Redesigning a nanobody against a DUF971 protein

The target is a DUF971 domain-containing protein from Dadabacteria bacterium: MSVDIIKFELLNKNVLSILWSDSHLSYILTKDLRNSCPCATCRTAKKGFKKSLPILPSESYNIINSERVGKYALQFKWEDGHRTGIFSYVLLKKLCTCIECQN

The starting nanobody, numbered sequentially along its chain: QVQLQESGGGLVQPGGSLRLSCAASGSIYSLSEIGWYRQAPGKQRELVAAILNGYITIYADSVKGRFTISRDNAKNTVYLQMNSLKPEDTAVYYCTARGPRGPPEYWGQGTQVTVSS

Structure prediction before any mutation:
């Protein structure tokens, strides 16, 4: 992938804003971000072999730290202590709900 | 090429309500952000409320629970319902919008809201 993140920031504690190098602007709910966490633990929980997924506390949707991982991903630390997910730029682009990405 | 026209501002007593409207001259369907900023004399502009990607709503902490943003796609109009108004809400309120790419942002001319006895 040749696209990079120019700037990313949290809006209102519940929205991740990403400005991409191609001028694209993505807004992603932190709830949707957490529910898409690619780590093994989160994937196992999403398989949901129980009848319903657990209701996560609000701390599970609050990001307290974020950092770049190379030029390919972001990593987040969540208020509930979770930090194992590596969100590739490909994954982050797939989470974008703007008109151009939803085509 | 989007033009924004605010209306609904005015003078109101503390505890009162106002409903601001922002009519857009182009389709708001393609906008990544449409919402409201305000600027009080001597202060920086601050976000009040916005609708992102057509469904995400965000609010400044100072207005949560008192203000509600909504939109009417058929009328290309965004509303800000302001309840329990306080003197600290006195400001010029601007409708703002931006498309899925970065600049430019679009701004209305502003409408004055004054909360005073």
């Amino acid at each position: 992938m040749s696209v990079d993140i120019i700037k990313f920031e949290l809006l209102n504690k519940n929205v991740l804003s990403i400005l991409w190098s191609d001028s694209h602007l993505s807004y992603i709910l932190t709830k949707d971000l957490r529910n898409s966490c690619p780590c093994a633990t989160c994937r196992t929980a999403k398989k949901g072999f129980k009848k319903s997924l657990p209701i996560l506390p609000s701390e599970s949707y609050n990001i307290i730290n974020s950092e770049r991982v190379g030029k390919y991903a972001l990593q987040f630390k969540w208020e509930d202590g979770h930090r194992t997910g590596i969100f590739s730029y490909v994954l982050l682009k797939k989470l974008c709900t703007c008109i151009e990405c939803q085509n | 090429q989007v033009q924004l026209q605010e209306s609904g501002g005015g003078l109101v007593q503390p505890g009162g309500s106002l409903r601001l409207s922002c009519a857009a001259s182009g389709s708001i369907y393609s906008l990544s952000e449409i919402g409201w900023y305000r600027q009080a004399p001597g202060k920086q502009r601050e976000l009040v409320a916005a609708i992102l990607n057509g469904y995400i709503t965000i609010y400044a902490d100072s207005v949560k629970g008192r203000f509600t943003i909504s939109r009417d796609n058929a009328k290309n109009t965004v509303y800000l319902q302001m309840n329990s108004l306080k003197p600290e809400d006195t400001a010029v309120y601007y409708c703002t919008a931006r498309g899925p790419r970065g600049p430019p942002e679009y701004w209305g001319q502003g409408t004055q809201v004054t909360v005073s006895s």

Nothing here was measured: every structure and every effect on binding is a model's prediction.

1. In the nanobody, S30 grazes target I99, N53 hydrogen-bonds to target Y27 and T97, I56 rests on target Y27 and L29, and R101 forms salt bridges with target D22 and E100. How does S30→T/N53→R/I56→K/R101→I affect complex formation? Prediction: it is strongly disfavoured. The model cannot place this mutant reliably; losing R101's charge pairing may contribute.

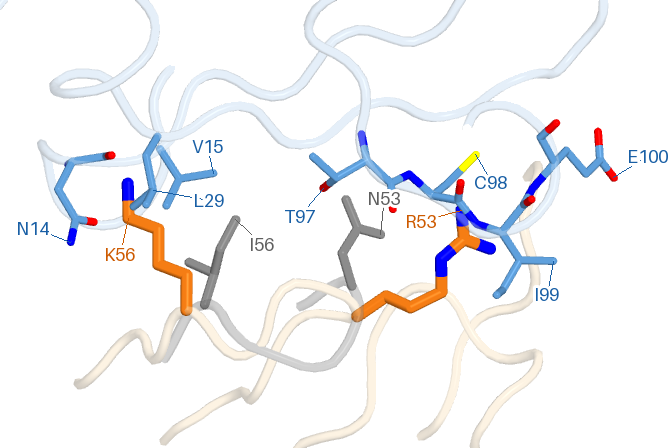
N53→R and I56→K overlaid on the earlier pose near target L29, T97 and C98, with old side chains gray, new ones orange and the target blue. Dashes in these pictures mark polar contacts in a single prediction; a bond that most other predictions lack is treated as absent in the text.

2. Binder L52 lies against target V15 and Y27, R98 against target L25, and P103 has no lasting partner. Is binding worse or better with L52→V/N53→D/R98→K/P103→F? Prediction: much worse, with no dependable pose. Aspartate lacks asparagine's side-chain hydrogen-bond donor, one possible cause.

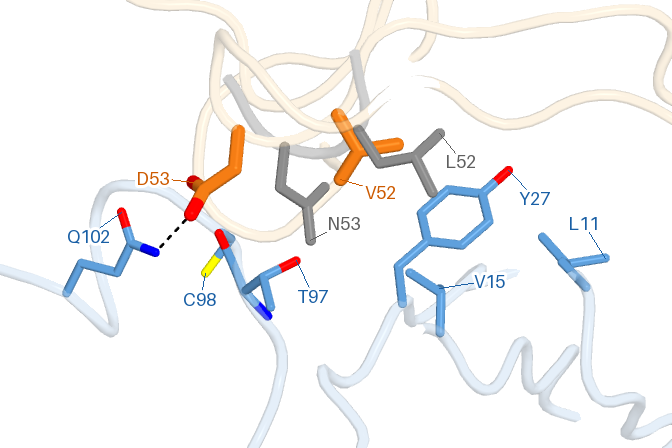
N53→D and L52→V near target V15, Y27 and T97.

3. Binder L52 and N53 both meet target Y27, while R98 and R101 reach the target's D22–L25 stretch. Does L52→F/N53→P/R98→K/R101→A bind better or worse than the working design, still the starting sequence? Prediction: worse. The pose is uncertain, but proline and alanine cannot supply the polar side-chain contacts they replace.

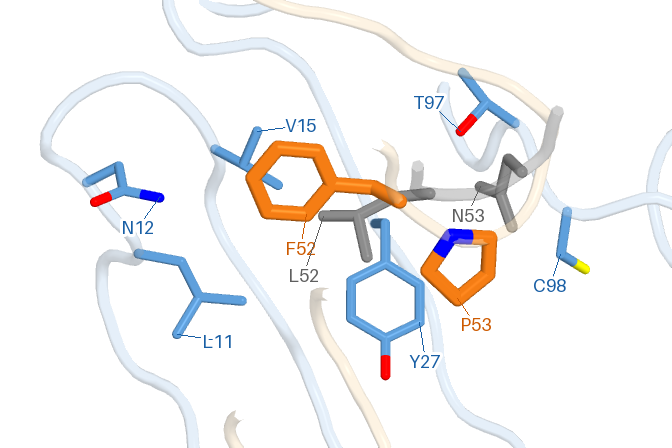
L52→F and N53→P near target V15, Y27 and T97.

4. Binder E33 hydrogen-bonds to target Y27, and Y59's backbone to target N12. Where does E33→F/L52→Y/N53→T/Y59→T stand against the working design? Prediction: far behind, without a convincing pose. The added rings may crowd target Y27.

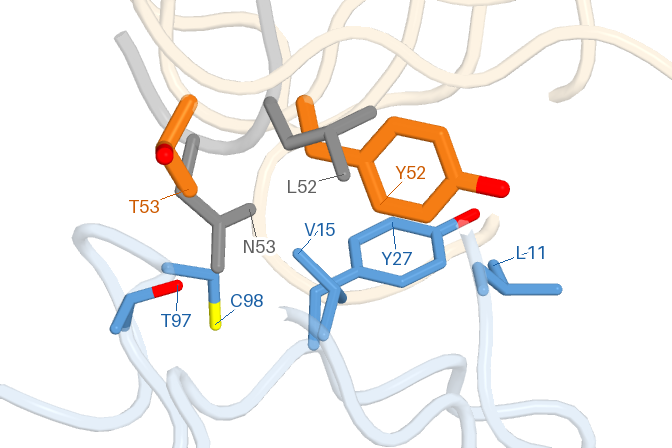
N53→T and L52→Y near target V15, Y27 and T97.

5. Binder Y29 leans on target I99, and S32 brushes target Y27 and C98. What does Y29→D/S32→P/R98→Y/R101→Y do to affinity? Prediction: it falls sharply. No clear pose emerges. Removing both arginines and adding aspartate plausibly suits the acidic target D22 and E100 poorly.

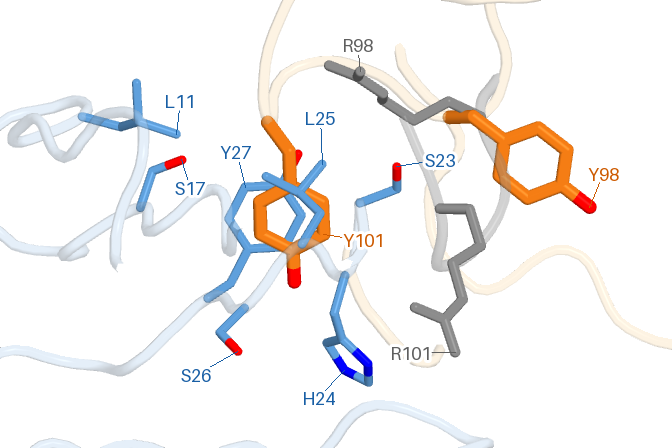
R101→Y and R98→Y overlaid on the earlier pose near target S23, H24 and L25.

6. Binder Y55 hydrogen-bonds to target T97, while P100 touches target E100 and pairs its backbone with target L25. After E33→D/N53→R/Y55→K/P100→R, how does binding compare? Prediction: far weaker, and the placement is unreliable. Arginine may fit badly where the compact N53 sat.

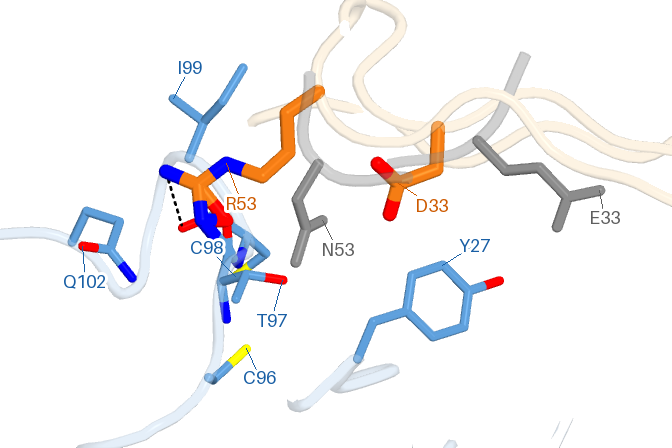
N53→R and E33→D near target Y27, T97 and C98.

7. Binder G102 makes a backbone hydrogen bond with target S23, and R98 lies along target L25. How does S30→D/E33→D/R98→L/G102→R affect complex formation? Prediction: it is heavily disfavoured. Without a trustworthy pose the cause is unclear, though the shorter D33 might not reach target Y27.

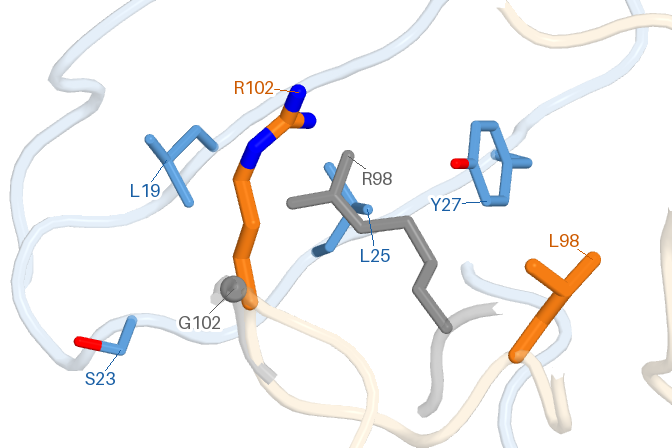
G102→R and R98→L near target L19, S23 and L25.

8. Binder I58 touches target N12, and R101 pairs with target D22 and E100. Is binding worse or better with N53→L/I58→Q/R101→D/G102→A? Prediction: much worse, with no settled pose. Binder D101 would probably repel the acids that arginine attracted.

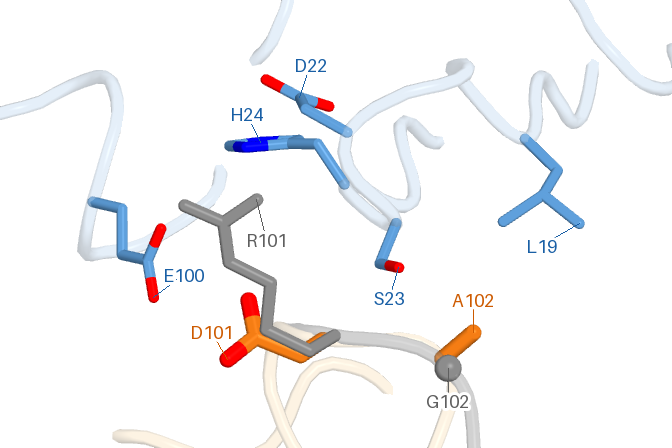
R101→D and G102→A overlaid on the earlier pose near target D22, S23 and E100.

9. Binder E33, L52 and I56 all contact target Y27, and P100 bonds to target L25. Does E33→D/L52→K/I56→V/P100→G bind better or worse than the working design? Prediction: far worse, and the model finds no firm placement. Lysine may bring an unwelcome charge to a hydrophobic patch, and glycine may loosen the loop.

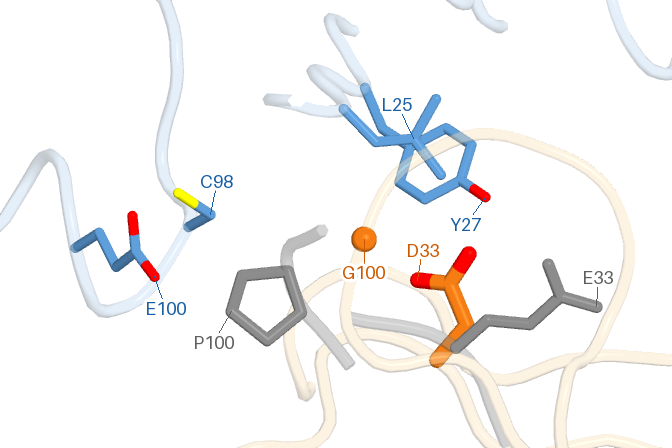
P100→G and E33→D overlaid on the earlier pose near target L25, Y27 and E100.

10. Binder T57 skims target N14, while the backbones of Y59 and G102 bond to target N12 and S23. Where does L52→V/T57→L/Y59→R/G102→Y stand? Prediction: about level, so the working design stays. Binder V52 keeps target Y27 but loses V15, and R59 drops the backbone bond. Binder Y102 keeps its bond and gains target L25, so gains and losses may cancel.

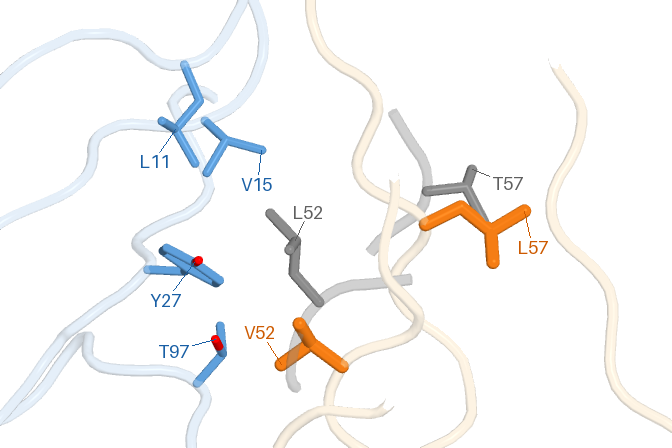
L52→V and T57→L near target L11, V15 and Y27.

11. Binder L52 nestles against target V15 and Y27. What does L52→Y alone do to affinity? Prediction: it drops, and the pose becomes uncertain. The ring is probably too bulky here, consistent with the earlier mutants carrying tyrosine or phenylalanine at this position.

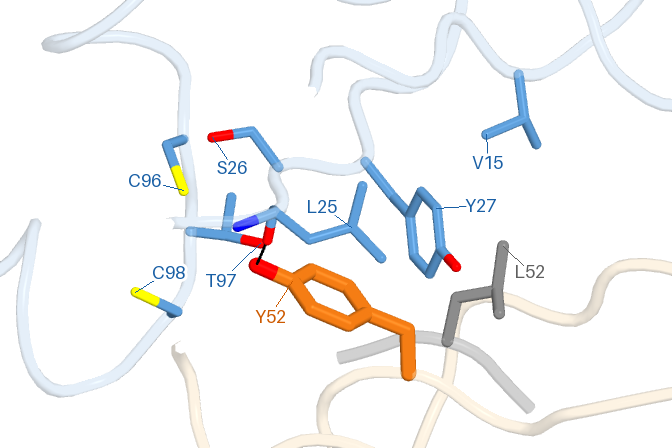
L52→Y near target V15, Y27 and T97.

12. Binder S32 only brushes target Y27, E33 hydrogen-bonds to it, and L52 rests against it. After S32→A/E33→R/L52→V/G102→N, how does binding compare? Prediction: stronger, and this becomes the working design. Binder A32, R33 and V52 all press on target Y27; R33 also hydrogen-bonds to it and reaches target L11. Binder N102 adds contact with target L19. Closer packing around the tyrosine may help, but no single swap can be credited.

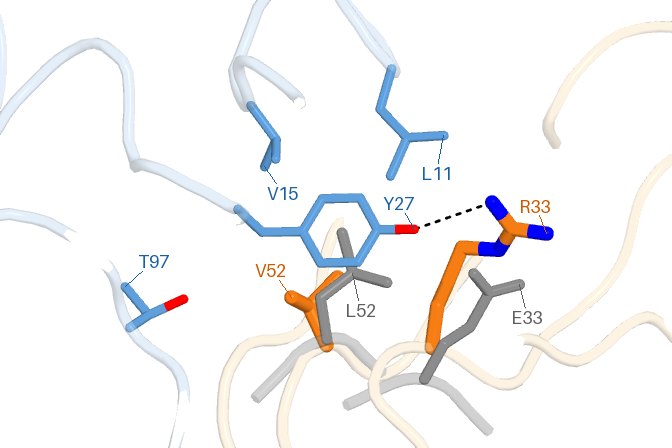
L52→V and E33→R near target L11, V15 and Y27.

13. Now binder A32 sits against target Y27, Y55 bonds to target T97's backbone, Y59 grazes target N12, and R101 pairs with target E100. How does A32→W/Y55→W/Y59→A/R101→Y affect complex formation? Prediction: it is strongly disfavoured, with no credible pose. Tryptophan may overfill alanine's space, and tyrosine cannot keep the salt bridge.

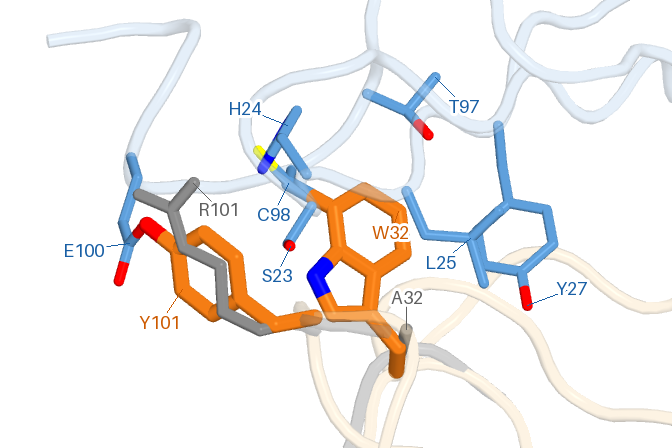
R101→Y and A32→W near target H24, Y27 and E100.

14. Binder Y55 and P100 bond to the target backbone at T97 and L25, I58 touches target L11 and V15, and N102 touches target L19 and S23. Is binding worse or better with Y55→R/I58→A/P100→I/N102→G? Prediction: better, and all four swaps carry forward. Binder R55 and A58 make little contact, but I100 keeps the backbone bond and adds packing against target C98, while R101 regains target D22. Those gains may outweigh the losses.

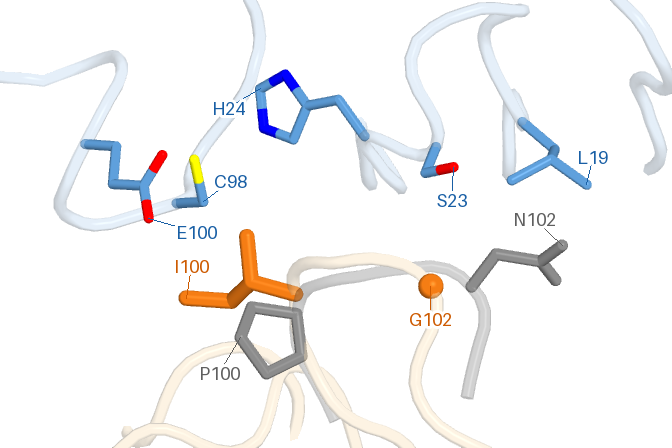
P100→I and N102→G near target S23, C98 and E100.

15. Binder A32 and R33 meet target Y27, with R33 also reaching target L11; Y59 and G102 make backbone bonds. Does A32→I/R33→K/Y59→F/G102→S bind better or worse than the working design? Prediction: far worse. The backbone bonds survive and I32 gains target C98, but K33 loses target L11 and the hydrogen bond to Y27. Binder N53 and I56 also stop packing against target T97, perhaps displaced by the bulkier I32.

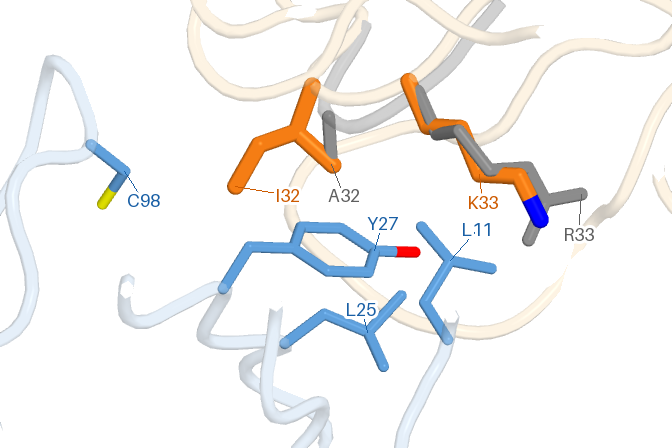
R33→K and A32→I near target L11, Y27 and C98.

16. Binder G99 makes only glancing contact with target L25. Where does G99→Y stand? Prediction: ahead, making it the working design. The tyrosine also just grazes target L25, so contacts do not explain the gain. Replacing a flexible glycine might steady the loop.

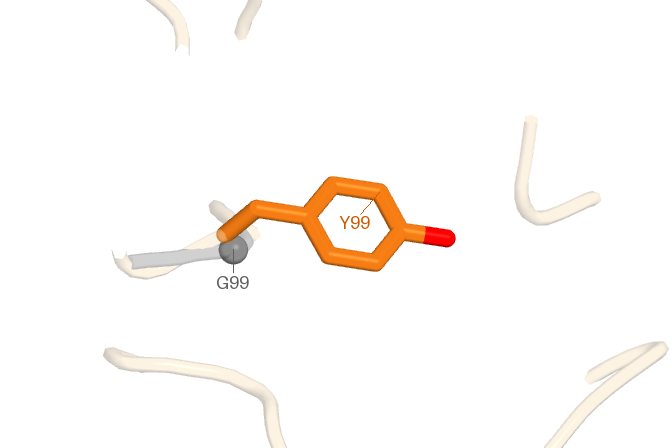
G99→Y, with no target residue close enough to draw.

17. Binder G54 has no lasting contact with the target. What does G54→N do to affinity? Prediction: it leaves it about the same, and the swap is not kept. Asparagine finds no steady partner either, which probably explains the indifference.

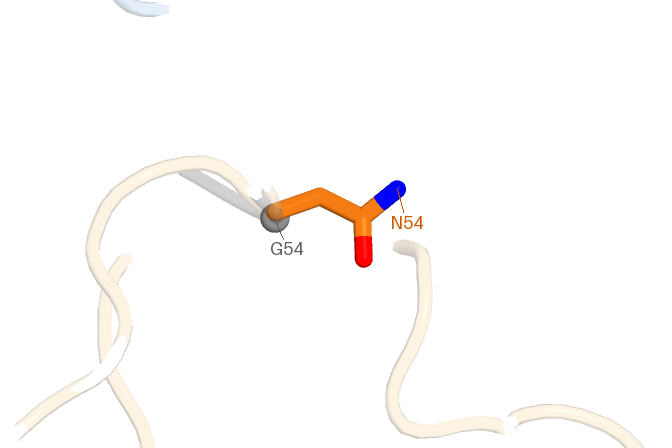
G54→N, with no target residue near enough to show.

The best design is mutant 16, carrying S32→A/E33→R/L52→V/Y55→R/I58→A/G99→Y/P100→I. It is predicted to bind far better than the start, with moderate confidence in its interface.

Its sequence: QVQLQESGGGLVQPGGSLRLSCAASGSIYSLARIGWYRQAPGKQRELVAAIVNGRITAYADSVKGRFTISRDNAKNTVYLQMNSLKPEDTAVYYCTARYIRGPPEYWGQGTQVTVSS

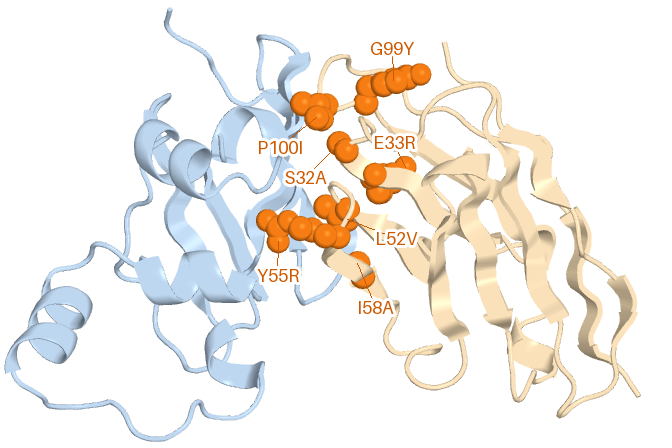
The final complex, with the target pale blue, the binder pale orange and side chains that differ from the start as orange spheres.

What does this target want? The predictions favor surrounding target Y27 with small hydrophobic side chains at binder positions 32 and 52, plus an arginine at 33 that also reaches target L11. They favor keeping binder N53, which hydrogen-bonds to target T97, and I56, which covers target L29 and T97.

Along the target's D22–L25 stretch, they favor binder R98 against L25, backbone pairing from I100 and G102, and a positive R101 between target D22 and E100. Binder I100 also offers a hydrophobic surface to target C98, and tyrosine at binder 99 is favored for unclear reasons. At the edge, binder L47 meets target L11, Y59's backbone bonds to target N12, and D61 pairs with target K13.

The predictions argue against an aromatic ring at binder 52 and, more tentatively, bulk at 32 or a shorter side chain at 33. Every mutant replacing binder N53, R98 or R101 also fared worse, though always alongside other swaps, so their individual importance remains an inference.